The starting design is an antibody Fv modelled against a GntR family transcriptional regulator from Enterobacterales, possibly a single domain of it.

Target sequence: MKPNTDYTKMDMLIQERIAAGKNTFMKIDGGPVYEEASRLSEETGSPAFRIIDRRLQALRKKGLIKYTTAEKWTVNYK

Starting design: VH: EVTLKESGPALVKPTQTLTLTCTFSGFSLTISGIVVGWIRQPPGKALEWLANIYSRDEKDYNPSLKNRLTISKDTSKNQVVLTMTNMDPVDTATYYCARENGYMDVVWGQGTMVTVSS VL: DIQMTQSPSSLSASVGDRVTITCLASEDIEDDLAWYQQKPGKAPKLLIYAARILKSGVPSRFSGSGSGTDYTLTISSLQPEDFATYYCQQIYTYHITFGGGTKVEIK

Backbone model:
């Protein structure tokens, strides 16, 4: 059984990048988000871009971010 | 708006090398987060992943076929090329290319049938 | 590599029936699972990604559930157009694997 991966930093970085206006997967996959995803990739054996996408869906499920066709990814304030 | 089209020979003789080209429109292969892959399906059988190429030119191959496959890209032509050496009649299949840009954004080509026969 | 064990390999059901298809991963894939529908002579069509999220335009009678290693596709009320083969796919690792497929036949 794999140890639980700590996504705290990854999730924070994704939300910060979206809040800065990076609203598409291609725009989110870069800078500090890519660097942290690369570090987690070494821990999990999962590709960095898969980690980013996995966390996008988890954050969406928690209601912290949202996706629409018009706005793409945005932070969900209240 | 994003389209993919597979091209290559319909018939290949045993031992020959198969070359398949996937041509894209509506996006650039240099965009971060893009994954292009090849999948095949023998008639009446399950889907089998062959290879992926990433925006940063990293490559991964199905381990059972690892010594027979090469994937490459030509960003100036918006093309991805798969070669498969030493073709055998068991490799007769429909070959698909597919592009991912995140989980939600997946586009498949219509596929191309390759028959391996004398 | 992660093995995907899909069951059943085939089933027959009537219009209106509830259908369930399962995939078991050999290790935890953290919801990195997709469900595809494929009709004869056509490319596979994505139905569900991230284990449970419906692709835009997919009828609401389709749903995905599960976590960890155990995942399920459910069709709540089978329709004649649902005759197809269904595949699960894990994308957790660099070496992508598909389930063996489930052929759904309408009685």
């Amino acid at each position: 059984m794999k140890p639980n991966t700590d996504y705290t930093k990854m999730d924070m970085l994704i939300q910060e990048r979206i809040a800065a206006g990076k609203n598409t997967f291609m725009k989110i996959d870069g800078g500090p988000v890519y660097e942290e995803a690369s570090r987690l990739s070494e821990e999990t054996g999962s590709p960095a871009f898969r980690i980013i996408d996995r966390r996008l869906q988890a954050l969406r499920k928690k209601g912290l971010i949202k996706y629409t066709t018009a706005e793409k990814w945005t932070v969900n304030y209240k | 708006e994003v389209t993919l089209k597979e091209s290559g020979p319909a018939l290949v003789k045993p031992t020959q090398t198969l070359t398949l080209t996937c041509t894209f429109s509506g996006f650039s292969l240099t965009i971060s987060g893009i994954v292009v892959g090849w999948i095949r399906q023998p008639p009446g059988k399950a889907l089998e992943w062959l290879a992926n190429i990433y925006s940063r030119d990293e490559k991964d191959y199905n381990p059972s076929l690892k010594n027979r496959l090469t994937i490459s890209k030509d960003t100036s032509k918006n093309q991805v090329v798969l070669t498969m050496t030493n073709m055998d009649p068991v490799d007769t299949a429909t070959y698909y290319c597919a592009r991912e840009n995140g989980y939600m954004d997946v586009v498949w080509g219509q596929g191309t049938m390759v028959t391996v026969s004398s | 590599d992660i093995q995907m064990t899909q069951s059943p390999s085939s089933l027959s059901a009537s219009v209106g029936d509830r259908v369930t298809i399962t995939c078991l991963a050999s290790e935890d894939i953290e919801d990195d699972l997709a469900w595809y529908q494929q009709k004869p002579g056509k490319a596979p069509k994505l139905l569900i990604y991230a284990a449970r999220i419906l692709k835009s335009g997919v009828p609401s009678r389709f749903s995905g559930s599960g976590s960890g290693t155990d995942y399920t596709l459910t069709i709540s009320s089978l329709q004649p157009e649902d005759f197809a083969t269904y595949y699960c796919q894990q994308i957790y690792t660099y070496h992508i694997t598909f389930g063996g497929g489930t052929k759904v036949e309408i009685k």

All structures and outcomes here are predictions from models, and none has been checked by experiment. Binder residues carry H: or L: for the heavy or light chain and are numbered sequentially along each chain; target residues have no prefix.

The heavy chain lays H:I31 on M26, H:V35 and H:Y54 on F49, and H:R56 on Y34. In CDR-H3, H:E100 forms a salt bridge with R50, H:Y103 lies along D53, R54 and Q57, and H:M104 rests on Y67. In the light chain, L:E27 pairs with K2 and L:D32 with R54, while CDR-L3 covers the loop at S46 and P47. This design is the first reference, and any mutant that outperforms the reference replaces it.

The mutant L:E30S/L:Y92Q has far lower predicted affinity than the reference. L:E30 in CDR-L1 normally hydrogen-bonds to Y7, L:Y92 in CDR-L3 hydrogen-bonds to K2 and S46, and both lean on R54. The mutant cannot be placed reliably, so its contacts are unknown. The smaller side chains may leave too little surface around R54.

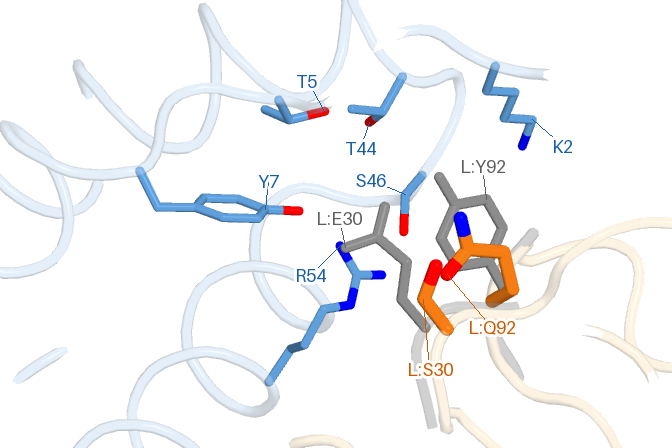
L:Y92Q and L:E30S are overlaid on the reference pose near K2, Y7, S46 and R54, with old side chains gray, new ones orange and target residues blue. Only one of the repeated predictions is pictured each time, with dashes for its possible hydrogen bonds; the discussion ignores those that don't recur across predictions.

H:Y103K/L:E30N underperforms by a wide margin in silico. It removes the ring lying along D53, R54 and Q57 and the glutamate that reaches Y7, and no dependable binding arrangement emerges. Both substitutions make the binder more positive near R54, which plausibly costs electrostatic complementarity as well as packing.

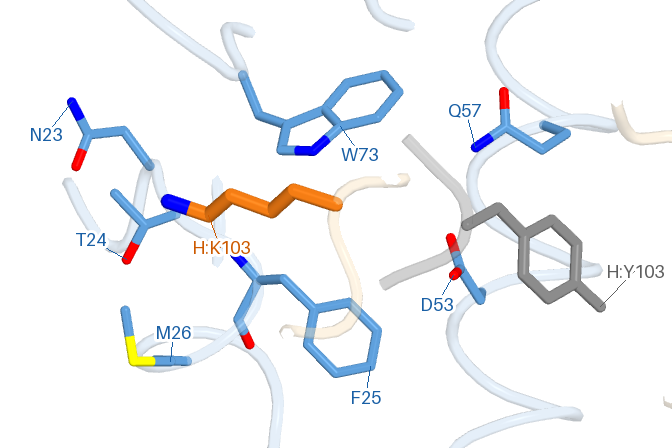
H:Y103K is overlaid on the reference pose, with F25, M26, D53, Q57 and W73 among the residues drawn.

With H:V35L/L:I53F, predicted affinity is higher. In CDR-H1, leucine sits against F49 as valine did. In CDR-L2, isoleucine only grazes Q57 and R60, whereas phenylalanine packs against both. The larger ring seems to fill space beside this helix, though its contribution cannot be separated from that of the leucine. Both substitutions enter the reference.

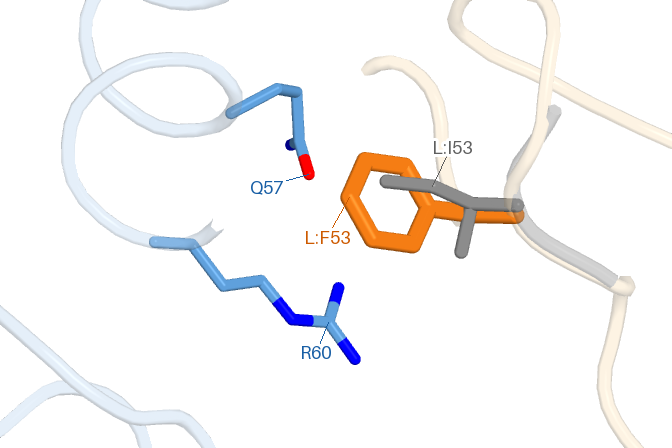
L:I53F is shown beside Q57 and R60.

H:Y103R/L:Y92Q is strongly disfavored by the calculation. H:R103 keeps the backbone hydrogen bond to D53 but gives up the tyrosine's packing and brings a positive charge close to R50. L:Q92 hydrogen-bonds to R54 in place of K2 and S46, and nearby L:E30 stops packing on R54. Repulsion and the loss of aromatic surface probably both contribute.

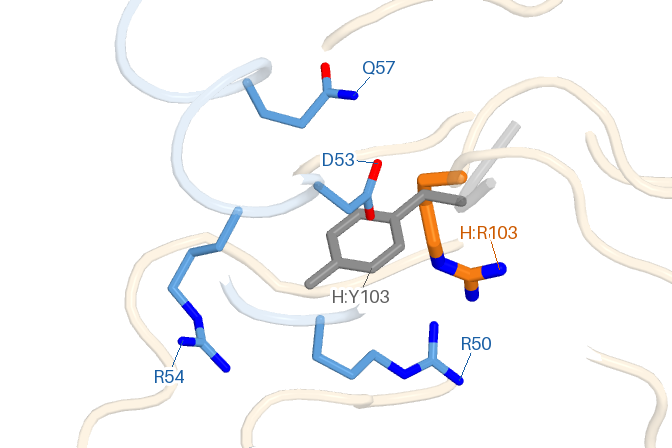
H:Y103R is shown with R50, D53, R54 and Q57.

L:E30Y/L:Y92F gives a much poorer predicted binder. The substitutions remove the carboxylate that bonds to Y7 and the hydroxyl of the tyrosine that bonds to K2. The modelled complex is too uncertain to assign new contacts, but the result suggests that aromatic bulk alone does not satisfy this polar patch.

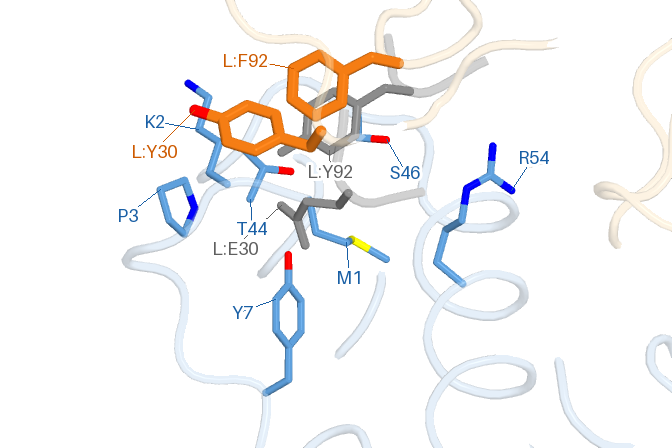
L:Y92F and L:E30Y are shown near K2, Y7, S46 and R54.

For H:R56Y/H:M104L, predicted affinity is lower. In the reference, H:R56 of CDR-H2 forms a salt bridge with D29 and packs on Y34; tyrosine loses the charge pair and merely brushes Y34. H:L104 keeps the methionine's contacts with Y67 and W73, although neighboring H:Y103 loses its hydrogen bond to the R50 backbone. The missing salt bridge is a likely cause, but the pairing does not isolate it.

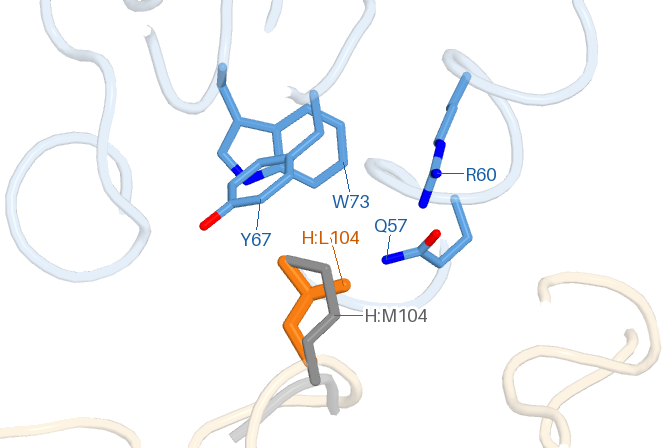
H:M104L is shown with Q57, R60, Y67 and W73.

The mutant H:Y54W/L:F53N underperforms in silico. Tryptophan in CDR-H2 retains F49 and also reaches P47, while asparagine hardly meets Q57 and R60, which the phenylalanine covered. Elsewhere, L:E30 gains a salt bridge with R54 and H:Y103 loses its bond to the R50 backbone. Lost packing at L:53 may outweigh the gains, and the effect of tryptophan alone stays unresolved.

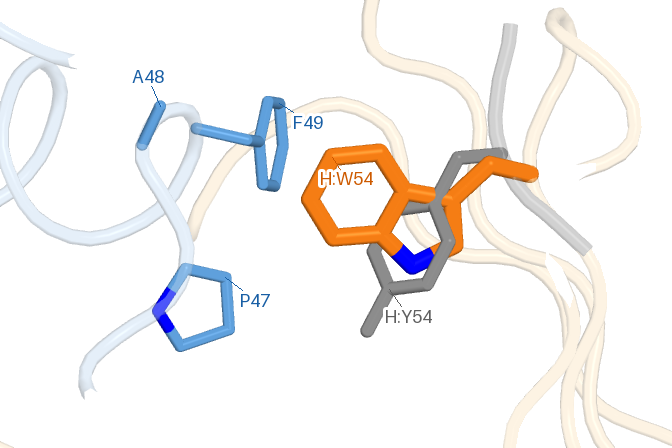
H:Y54W is shown beside P47, A48 and F49.

H:G33S/H:Y103Q is strongly favored by the calculation. Glycine in CDR-H1 has no consistent target contact, whereas serine meets F25 and M26 and hydrogen-bonds to D29. H:Q103 gives up the tyrosine's contacts with R50 but keeps the backbone bond to D53, adds a side-chain hydrogen bond to it, and still packs on D53 and Q57. H:M104 loses contact with W73. A neutral amide may suit a spot between an aspartate and arginines better than tyrosine, lysine or arginine does, but the gain belongs to the pair. This mutant becomes the reference.

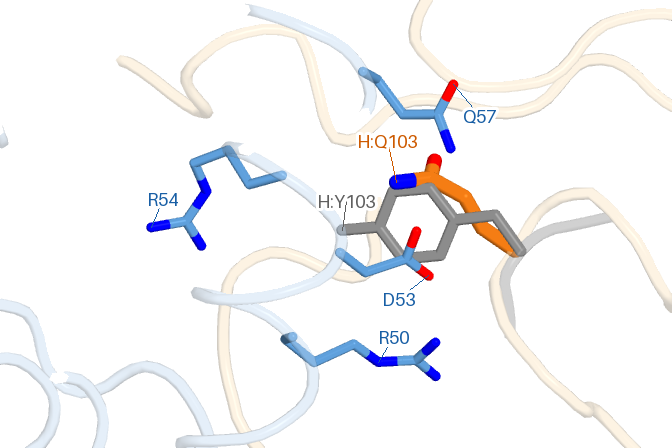
H:Y103Q is shown with R50, D53, R54 and Q57.

H:S32Y leaves predicted affinity essentially unchanged. In the current reference this CDR-H1 serine only skims M26, and tyrosine does the same. The position appears to lie at the rim, with room for a larger side chain but little for it to engage.

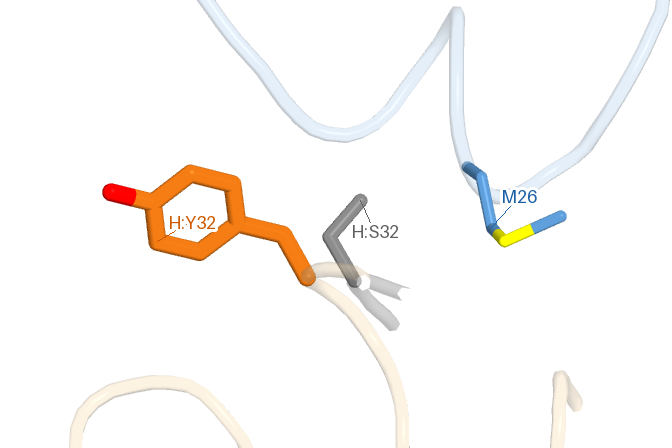
H:S32Y is shown next to M26.

The framework substitution L:Y49N makes a poorer predicted binder. Tyrosine packs on Q57 and hydrogen-bonds to R60, whereas asparagine only hydrogen-bonds to Q57. Farther away, L:E30 loses Y7 and R54, and H:E100 comes close to the like-charged D53. The reach of the tyrosine probably helps seat the light chain, even though it lies outside the CDRs.

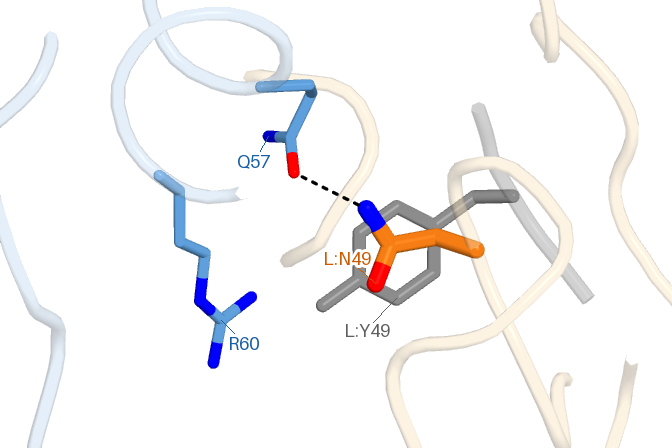
L:Y49N is shown with Q57 and R60.

H:M104Y/L:Y92W is disfavored by the calculation. H:Y104 exchanges packing on Y67 for hydrogen bonds to D53 and Q57, while L:W92 stays on R54 but loses the bonds to K2 and S46. The binder shifts on the target: H:R56 picks up new contacts, but H:Q103 loses its backbone bond and packing with D53, and L:E30 its bond to Y7. The bulkier pair apparently fits only at the expense of existing interactions.

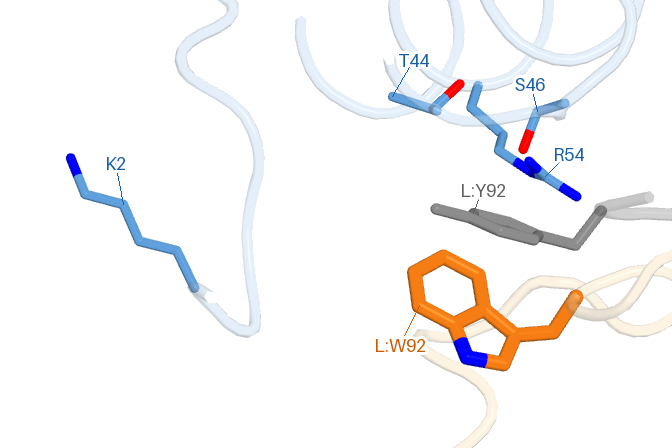
L:Y92W is shown with K2, T44, S46 and R54.

With L:Y92Q alone, predicted affinity is lower. Glutamine makes backbone hydrogen bonds to S46 and R54 but lacks the tyrosine's bond to K2 and its packing on R54. L:E30 gains a salt bridge with R54 and stops packing on Y7. This mutant isolates a preference for tyrosine over glutamine. The paired phenylalanine and tryptophan mutants are consistent with both the ring and the hydroxyl mattering.

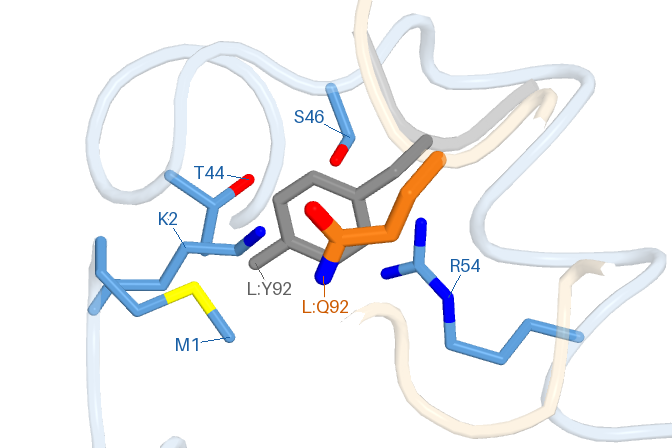
L:Y92Q is shown with M1, K2, T44, S46 and R54.

H:R56Q/L:Y94D underperforms heavily in silico. Glutamine has no lasting contact where arginine held D29 and Y34. In CDR-L3, tyrosine lies across G45, S46 and P47, while aspartate scarcely reaches G45 and P47. Contacts from H:S33 to M26 and from L:E30 to Y7 also disappear. Loosening two separate patches at once may explain the size of the drop.

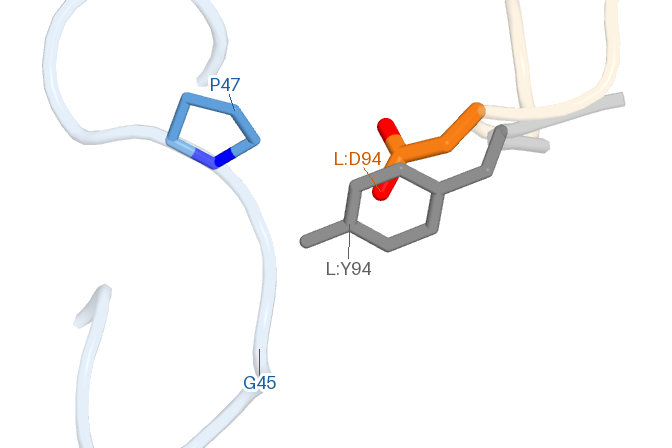
L:Y94D is shown near G45 and P47, with the reference binder overlaid on the mutant pose.

L:R52N yields a better predicted binder. The CDR-L2 arginine presses against K61, putting two positive charges together. Asparagine makes only glancing contact, and L:A50 gains a backbone hydrogen bond to K61. Relief of repulsion, along with that bond, is the likely explanation. The substitution is carried into the reference.

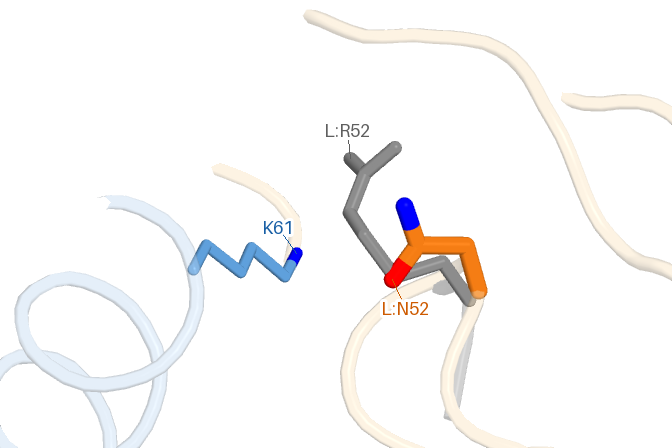
L:R52N is shown beside K61.

H:M104R/L:F53L performs about level with the reference in silico. Arginine loses the methionine's packing on Y67 and sits near the positive R50, while leucine keeps Q57 and K61 but not R60. H:Q103 now packs on Y67 and W73 in place of D53, which may compensate, though the contacts do not fully explain the even result. The reference stays as it is.

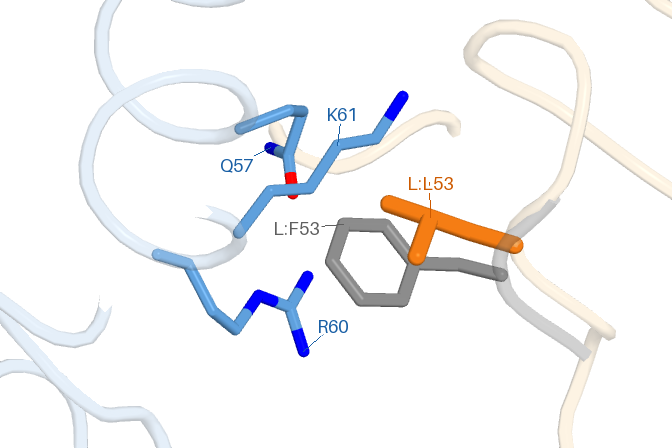
L:F53L is shown with Q57, R60 and K61.

For H:N101D/L:D32R, predicted affinity is much lower. H:N101 in CDR-H3 has only marginal contact with F25, but L:D32 in CDR-L1 packs against R54 and forms a salt bridge with it. The mutant has no trustworthy placement. Charge reversal opposite R54 is the more obvious suspect, although a cost from H:N101D cannot be excluded.

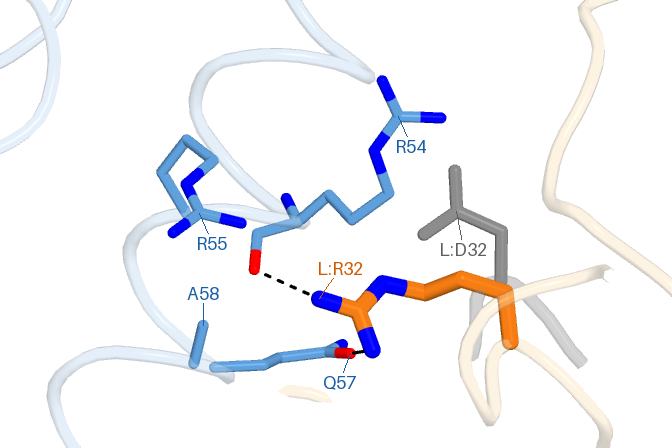
L:D32R is shown with R54, R55, Q57 and A58.

The best design in the series carries H:G33S/H:V35L/H:Y103Q/L:R52N/L:I53F, and its predicted affinity is far higher than that of the starting design.

Final design: VH: EVTLKESGPALVKPTQTLTLTCTFSGFSLTISSILVGWIRQPPGKALEWLANIYSRDEKDYNPSLKNRLTISKDTSKNQVVLTMTNMDPVDTATYYCARENGQMDVVWGQGTMVTVSS VL: DIQMTQSPSSLSASVGDRVTITCLASEDIEDDLAWYQQKPGKAPKLLIYAANFLKSGVPSRFSGSGSGTDYTLTISSLQPEDFATYYCQQIYTYHITFGGGTKVEIK

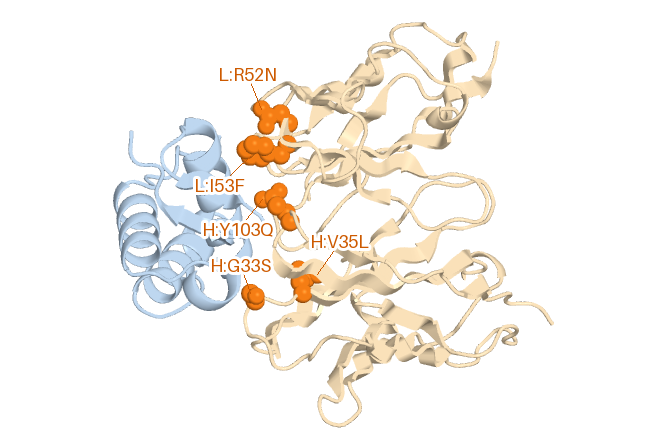
The whole final complex is shown with the target pale blue, the binder pale orange and the side chains that differ from the start as orange spheres.

Against this largely basic site, the predictions favor acidic side chains facing the target's positive ones: H:E100 at R50, L:E27 at K2, L:D32 at R54 and L:D31 at K61, with L:E30 bonding to Y7. The acidic D29 takes the opposite partner, H:R56. Neutral amides appear suited to L:52 beside K61 and to H:103 beside D53, the latter favored together with a small polar serine at H:33.

For packing, the predictions favor tyrosines at L:49 and L:92, where each supplies both a ring and a hydrogen bond. With less certainty, since the evidence comes from paired substitutions, they favor tyrosine at L:94 over the G45 to P47 loop, leucine at H:35 against F49, and a hydrophobic residue such as phenylalanine at L:53 along Q57 to K61. H:32 tolerates extra bulk, and H:104 gives mixed results. The changes to avoid are positive charge at L:32, L:52 or H:103, removal of the acid at L:30 or the arginine at H:56, and short polar replacements for the light chain's interface aromatics.